The starting design is an antibody Fv, made of heavy-chain (HC) and light-chain (LC) variable domains, set against a MerR family transcriptional regulator from Priestia. All structures and outcomes here come from computation, not from measurement.

Target sequence: MNTVNQFIDVSYHREKDGFEERKKVAKSIMDKELYEQFYPSEKFVYGDSYASVPNDLQLYVQQYDGGQEEVEVIAEFTNHLVIKDENVDDQTHDIIKVSLRKEENKWVVYSIEE

Starting design: VH: QVQLQQSGPRLVRPSQTLSLTCAISGDSIISSSAANSWIRQSPSRGLEWLGRTRYRSEWIDDYAVSVKSRITVNPDTSRNQFTLQLNSVTPEDTALYYCARDDGRIFRPFATFDYWGQGTLVTVSS VL: QSALTQPASVSGSPGQSITISCTGTSSNVEYLALASWYQQHPDKAPKVLLYEVIFRASGVSSRFSGSKSGNTASLTISGLQAEDQADYHCSSLGKNGTIVFGGGTKLTVL

The predicted pose of the binder on its target:
Amino acid sequence: MNTVNQFIDVSYHREKDGFEERKKVAKSIMDKELYEQFYPSEKFVYGDSYASVPNDLQLYVQQYDGGQEEVEVIAEFTNHLVIKDENVDDQTHDIIKVSLRKEENKWVVYSIEE
Amino acid sequence: QVQLQQSGPRLVRPSQTLSLTCAISGDSIISSSAANSWIRQSPSRGLEWLGRTRYRSEWIDDYAVSVKSRITVNPDTSRNQFTLQLNSVTPEDTALYYCARDDGRIFRPFATFDYWGQGTLVTVSS
Amino acid sequence: QSALTQPASVSGSPGQSITISCTGTSSNVEYLALASWYQQHPDKAPKVLLYEVIFRASGVSSRFSGSKSGNTASLTISGLQAEDQADYHCSSLGKNGTIVFGGGTKLTVL
Repeated sequence: MNTVNQFIDVSYHREKDGFEERKKVAKSIMDKELYEQFYPSEKFVYGDSYASVPNDLQLYVQQYDGGQEEVEVIAEFTNHLVIKDENVDDQTHDIIKVSLRKEENKWVVYSIEE
Repeated sequence: QVQLQQSGPRLVRPSQTLSLTCAISGDSIISSSAANSWIRQSPSRGLEWLGRTRYRSEWIDDYAVSVKSRITVNPDTSRNQFTLQLNSVTPEDTALYYCARDDGRIFRPFATFDYWGQGTLVTVSS
Repeated sequence: QSALTQPASVSGSPGQSITISCTGTSSNVEYLALASWYQQHPDKAPKVLLYEVIFRASGVSSRFSGSKSGNTASLTISGLQAEDQADYHCSSLGKNGTIVFGGGTKLTVL
């Protein structure tokens, strides 16, 4: 559960401030292929007035006995985009399926399905 | 799987209203908060975005400044389609018209055109 | 006058790499924050290649890549192939959520 909270934050929070910190966390919780999909550039490519922020996260998990090596979580959240210099302010309601597998005693996100 | 199918007349007389329809299959017009746009193309102006409608608890419309006084984009949720109405057309409105829709994904809020209709060449002539 | 400037044409030989630029003005498209790229073959609708500067649309070859420096976005096509001969369009958000397109670039593969 905590890994999915981190995943949503580091994957859908796009803002210049904190970009390098979020990138480091993303690398530690995603498999290599997924990380490269979310972070194909070493630099923040949007402008300084650009911010996209996930809010109101709700998670839905299948009940398991605790012995599973893989789990799927449904994440429901609102994404808030602001681009001040362009006078853009927009909110969307988003639902994704997040797939995790256990690697070396920790959960790693390896796939999403929108 | 999402597909856009256009319909409407190919010839319109000057001063009349141009009306085109875009039917959506494979997705609901109100699902995923996707934006529904009209874009036209001509040799002299290239691609030109005209306007959109999108659902955010209510319908929100945005229009290009160049056509804002003459354009309406209307959703029809019961038929899962949206229309373009462009009033008071002149020969300069002759173009290939496309409808387009984003896929409603998280970092593509109405700025990307993932799905395109087949295009309708509209001639404005007497 | 387009708010986004593209070269009218570029050319390359099979196997080479080419780059197409898209430059905004400070008054209309200051940051190119949500630049997208479209490929258009004759008599067909545009097809999205890249969105949000660097992200490839589903099914798009990794030969297509995007970048941005200052107020210029770039599309790079590596390993050029004959079927890459097409028109290429950039777009971005403009003021108040409007969309602007570049004038388009005709790519010729020699």

Numbering is sequential along each chain. Binder residues carry HC or LC, and all others belong to the target.

HC Arg54 and HC Arg56 form salt bridges with Asp90, while HC Ile106 and HC Phe107 in CDR-H3 lie against the surface around Tyr12. CDR-L2 covers Phe38, Pro40, Val45 and Tyr46, and CDR-L3 runs along Asp85 to Val88.

## Design 1: HC 106 and LC 54

Introduced into the starting design, HC Ile106 to Lys and LC Ile54 to Leu produce no net change in predicted binding. HC Ile106 rests on Tyr12, Phe77, Asn79 and Asp94, whereas lysine only grazes Glu114. The leucine in CDR-L2 preserves packing against Pro40 and Val45. The contacts do not explain why the lost CDR-H3 packing is tolerated. The starting design remains the working design.

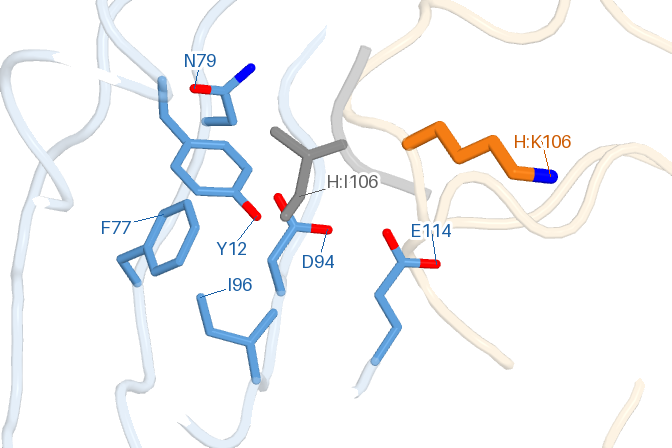
HC Ile106 to Lys near Tyr12, Phe77 and Glu114, with the old side chain gray, the new one orange and target residues blue. Here and below, any dashes link polar atoms that lie close in one sampled model; a bond that most other predictions lack is treated as absent in the text.

## Design 2: HC 56

In this model, HC Arg56 to Lys appears to leave the binder no better or worse at binding the target. Both side chains reach from CDR-H2 to form a salt bridge with Asp90 and a hydrogen bond to the Gln91 backbone, suggesting that either long cation serves. The arginine stays.

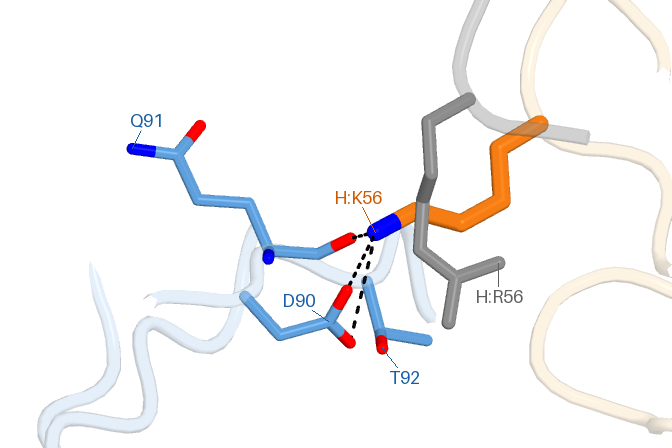
HC Arg56 to Lys beside Asp90, Gln91 and Thr92.

## Design 3: LC 52 and LC 55

When LC Glu52 to Asp and LC Phe55 to Tyr are introduced into CDR-L2, predicted binding improves. The shorter aspartate keeps the Arg14 salt bridge and a backbone hydrogen bond to Tyr46, but gives up its other hydrogen bond to that residue. Tyrosine retains the ring's packing against Arg14, Phe38 and Pro40 and adds a hydrogen bond to the Phe38 backbone. That bond plausibly helps, although the edits are not tested separately. Both are carried forward.

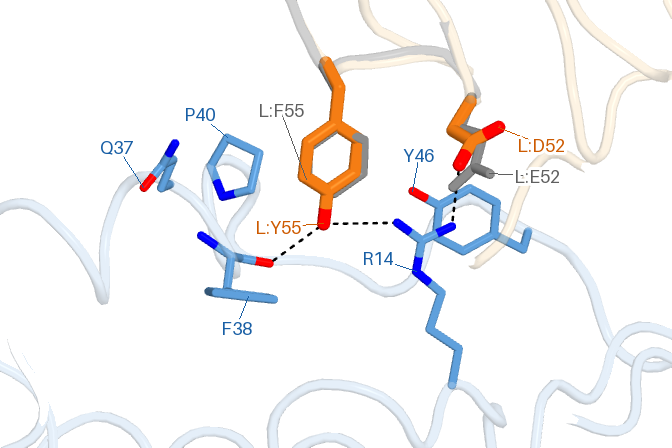
LC Glu52 to Asp and LC Phe55 to Tyr among Arg14, Phe38, Pro40 and Tyr46.

## Design 4: LC 30

With LC Glu30 to Lys in the binder, computed binding is steady. The CDR-L1 glutamate only skims Asp85 and Glu86, and lysine only skims Glu86. The position is probably too peripheral for charge reversal to matter. The edit is not kept.

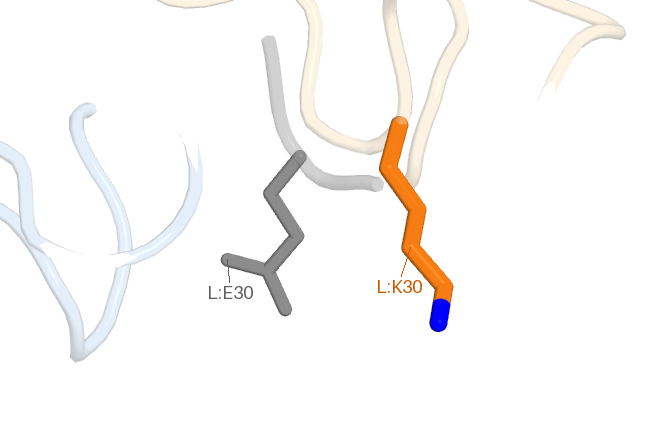
LC Glu30 to Lys, with the earlier binder overlaid on the new pose and no target residue close enough to draw.

## Design 5: HC 107 and LC 94

Introducing HC Phe107 to Tyr and LC Gly94 to Trp is expected to lower binding. The tyrosine stays on Arg14 but trades packing against Tyr12 and Ser52 for a backbone hydrogen bond to Tyr50. Tryptophan, like the glycine before it, hardly reaches Glu86, and neighboring LC Lys95 loses its backbone hydrogen bond to that residue. The added bulk may distort CDR-L3, though either edit could be responsible. Both are dropped.

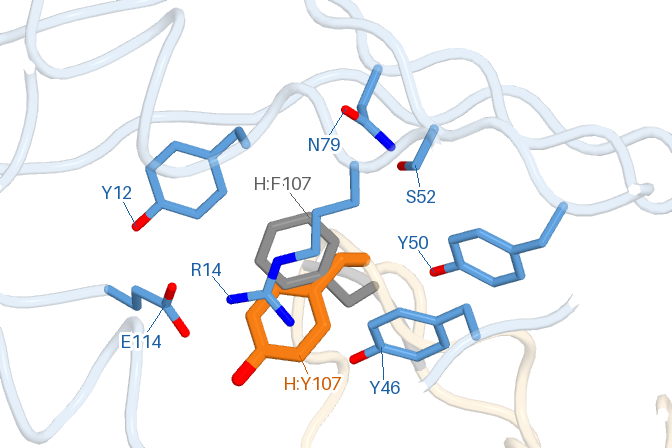
HC Phe107 to Tyr near Tyr12, Arg14, Tyr50 and Ser52.

## Design 6: HC 108 and LC 33

For HC Arg108 to Gly with LC Ala33 to Ser, the predicted effect on binding is favorable. Neither residue at HC 108 makes a lasting target contact. In CDR-L1, alanine sits against Ile83, whereas serine only brushes Ile83 and Tyr46. These contacts do not account for the gain, though glycine might let CDR-H3 settle more easily. Both edits join the working design.

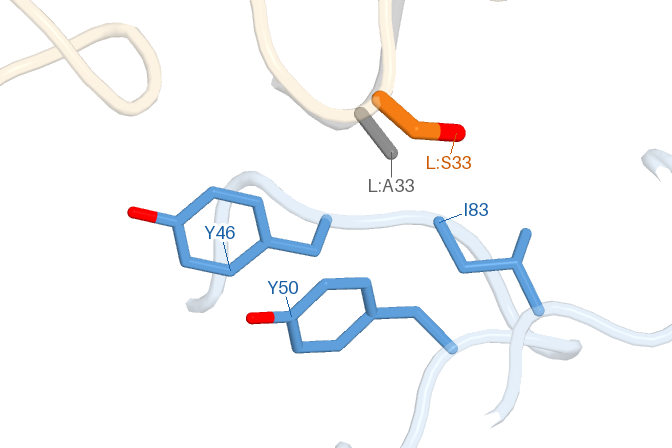
LC Ala33 to Ser beside Tyr46, Tyr50 and Ile83.

## Design 7: HC 56 and HC 110

Introduced into the working design, HC Arg56 to Leu and HC Phe110 to Arg produce a large loss in predicted binding. Leucine leans on Gln91 but cannot replace the salt bridge to Asp90. In CDR-H3, the phenylalanine covers Val88 and Asp90, while the arginine replacing it finds no stable partner. Both edits strip contacts from Asp90, which likely contributes to the loss. Neither is kept.

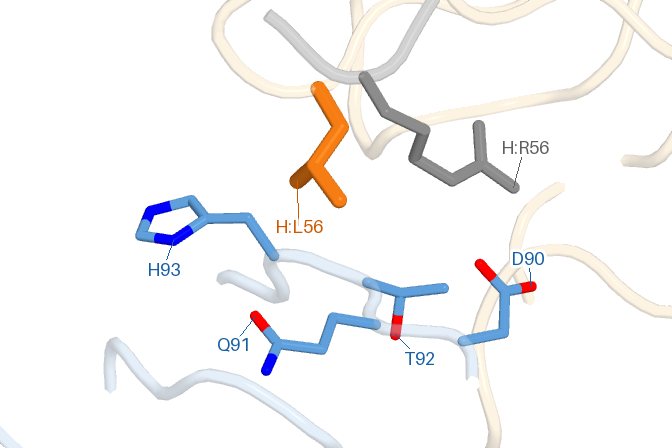
HC Arg56 to Leu near Asp90, Gln91 and Thr92.

## Design 8: HC 56 and LC 55

In this model, HC Arg56 to Tyr and LC Tyr55 to Trp appear to leave the binder far worse at binding the target. The variant cannot be placed reliably, so its contacts are unknown. Tyrosine lacks the charge that pairs with Asp90, and tryptophan may fit poorly against Phe38 and Pro40. The working design is unchanged.

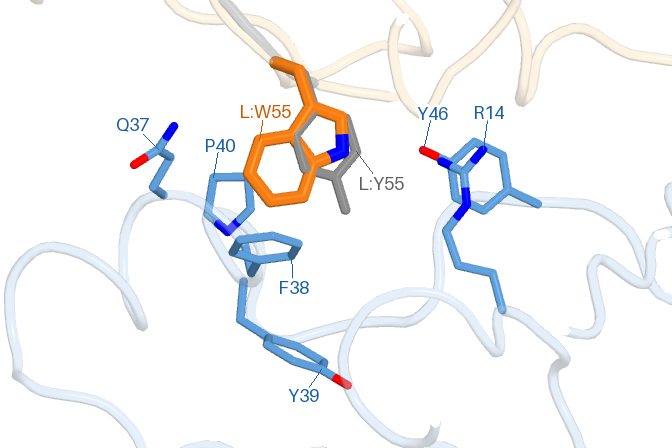
LC Tyr55 to Trp, overlaid on the earlier design's pose, near Arg14, Phe38 and Pro40.

## Design 9: LC 55 and LC 96

When LC Tyr55 to Phe and LC Asn96 to Gly are introduced, modelled binding declines. Phenylalanine still lies against Phe38 and Pro40 but has no hydroxyl to bond to the Phe38 backbone. Glycine keeps the backbone pairing with Glu86 and loses the hydrogen bond to Asn87, while adjacent LC Lys95 sheds contacts with Asp85 and Glu86. Either missing polar group could contribute, and both edits are discarded.

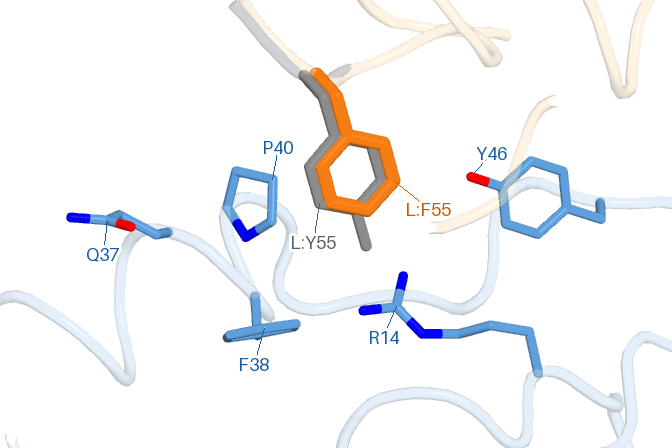
LC Tyr55 to Phe beside Arg14, Phe38 and Pro40.

## Design 10: LC 97

With LC Gly97 to Tyr in the binder, computed binding is improved. Glycine scarcely meets Val88, whereas tyrosine packs against it and hydrogen-bonds to the Asp89 backbone. These new CDR-L3 contacts apparently outweigh the loss of a hydrogen bond from LC Lys95 to the Asp85 backbone. The edit is carried forward.

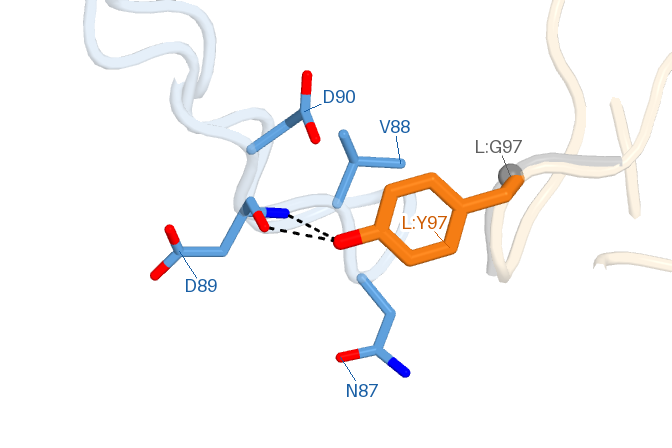
LC Gly97 to Tyr alongside Asn87, Val88, Asp89 and Asp90.

## Design 11: HC 33 and LC 55

Introducing HC Ser33 to Thr and LC Tyr55 to Lys is expected to lower binding sharply. Threonine maintains the CDR-H1 contact with Thr92. Lysine forfeits the ring's packing and hydrogen bond and brings a positive charge close to Arg14, making it the likelier cause. Neither edit is retained.

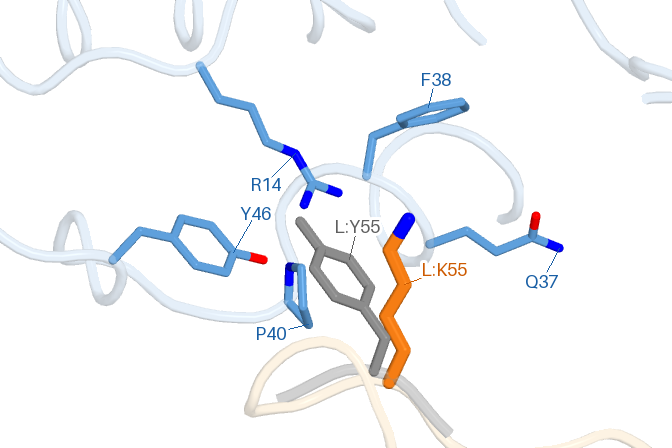
LC Tyr55 to Lys near Arg14, Phe38 and Pro40.

## Design 12: HC 110 and LC 97

For HC Phe110 to His with LC Tyr97 to Ala, the predicted effect on binding is unfavorable. Histidine does not sustain the contact with Asp90, and alanine is too short to cover Val88 or bond to Asp89. HC Ile106 also loses contact with Phe77, Asn79 and Asp94. Thinner packing along these target strands probably underlies the decline. Both edits are dropped.

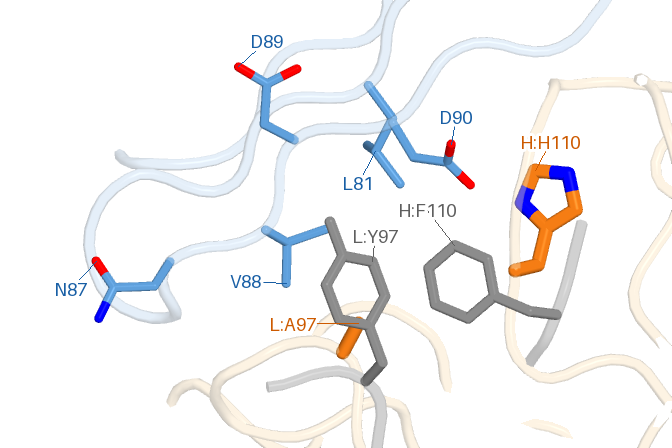
HC Phe110 to His and LC Tyr97 to Ala around Val88, Asp89 and Asp90.

## Design 13: LC 55 and LC 93

Introduced into the working design, LC Tyr55 to Asp and LC Leu93 to Lys produce a large loss in modelled binding. No dependable placement emerges, so the cause is uncertain. Aspartate removes the ring that covers Phe38 and Pro40, and lysine adds a charge where leucine lightly touches Ile83, Glu86 and Val88. Neither edit is kept.

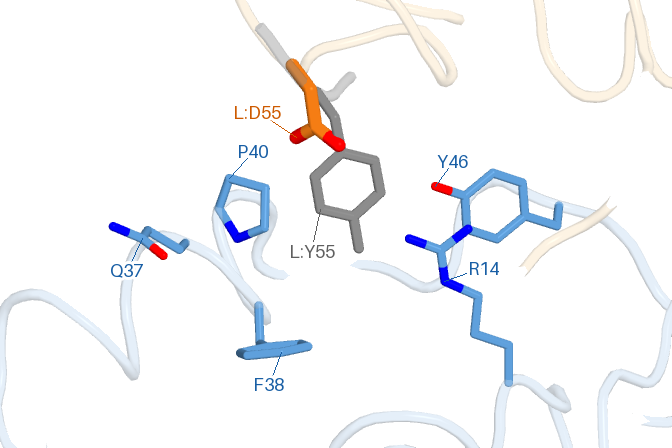
LC Tyr55 to Asp with Arg14, Phe38 and Pro40.

## Design 14: HC 33

In this model, HC Ser33 to Asn appears to leave binding no better or worse. Asparagine keeps the Thr92 contact and adds hydrogen bonds to Asp94 and the His93 backbone. These may only repay the cost of removing water from the polar groups. The serine stays.

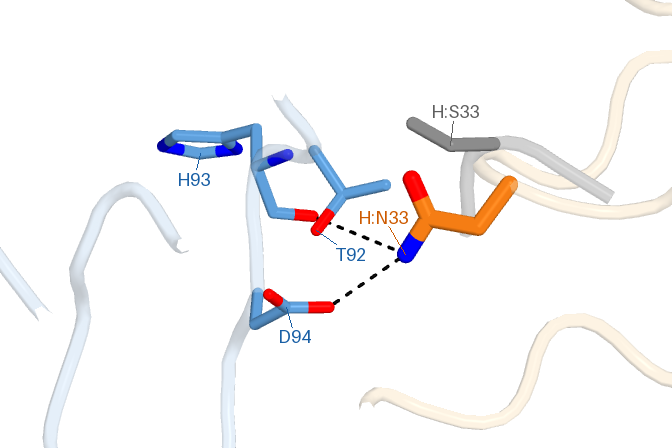
HC Ser33 to Asn beside Thr92, His93 and Asp94.

## Design 15: HC 107

Introducing HC Phe107 to Tyr alone is expected to leave binding intact. Both rings lie against Tyr12 and Arg14, and tyrosine also reaches Phe38. This tolerance points to LC Gly94 to Trp as the liability in design 5, although the working design has since changed. The edit is not adopted.

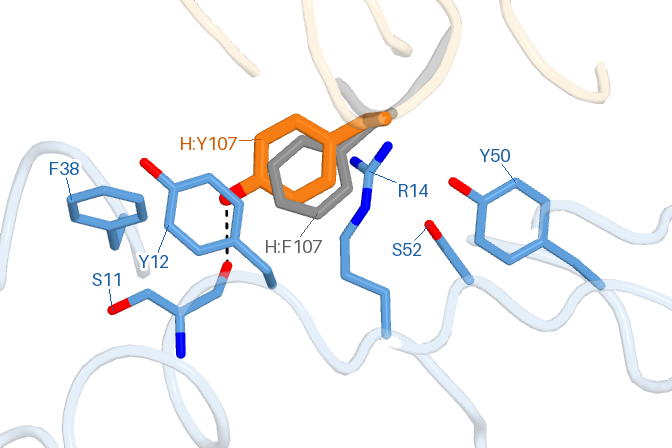
HC Phe107 to Tyr among Tyr12, Arg14 and Phe38.

## The final design

Design 10 is the best overall, carrying HC Arg108 to Gly, LC Ala33 to Ser, LC Glu52 to Asp, LC Phe55 to Tyr and LC Gly97 to Tyr. Its predicted binding is far better than that of the starting design, with moderate confidence in the interface. In this complex LC Ser33 hydrogen-bonds to Glu86, and LC Asp52 contacts Tyr46 without the earlier Arg14 salt bridge.

Final design: VH: QVQLQQSGPRLVRPSQTLSLTCAISGDSIISSSAANSWIRQSPSRGLEWLGRTRYRSEWIDDYAVSVKSRITVNPDTSRNQFTLQLNSVTPEDTALYYCARDDGRIFGPFATFDYWGQGTLVTVSS VL: QSALTQPASVSGSPGQSITISCTGTSSNVEYLSLASWYQQHPDKAPKVLLYDVIYRASGVSSRFSGSKSGNTASLTISGLQAEDQADYHCSSLGKNYTIVFGGGTKLTVL

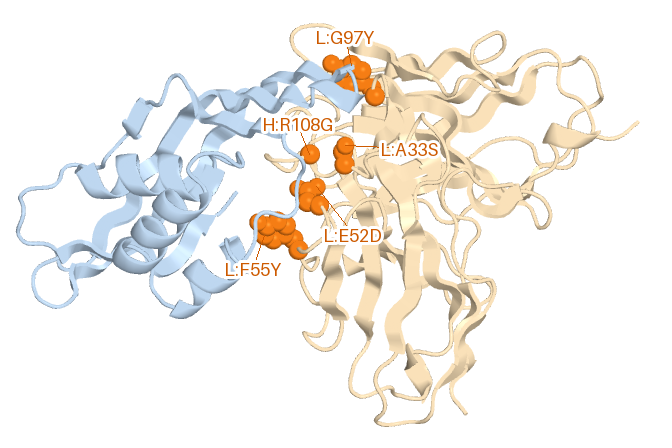
The final complex, with the target pale blue, the binder pale orange and side chains that differ from the start as orange spheres.

## What the target favors

The predictions favor tyrosines that both pack against the target and hydrogen-bond to its backbone: LC 97 at Val88 and Asp89, and LC 55 at Phe38 and Pro40. Only the LC 97 gain is isolated by a single edit. Around Asp90, they favor arginine or lysine at HC 56 and phenylalanine at HC 110, while asparagine at LC 96 appears to suit Asn87. HC 107 accepts phenylalanine or tyrosine.

Paired edits suggest avoiding replacement of LC Tyr55, especially by a charged residue, as well as loss of the HC 56 cation and added bulk at LC 94. Charge reversal at LC 30 and extra hydrogen bonds at HC 33 bring no predicted benefit.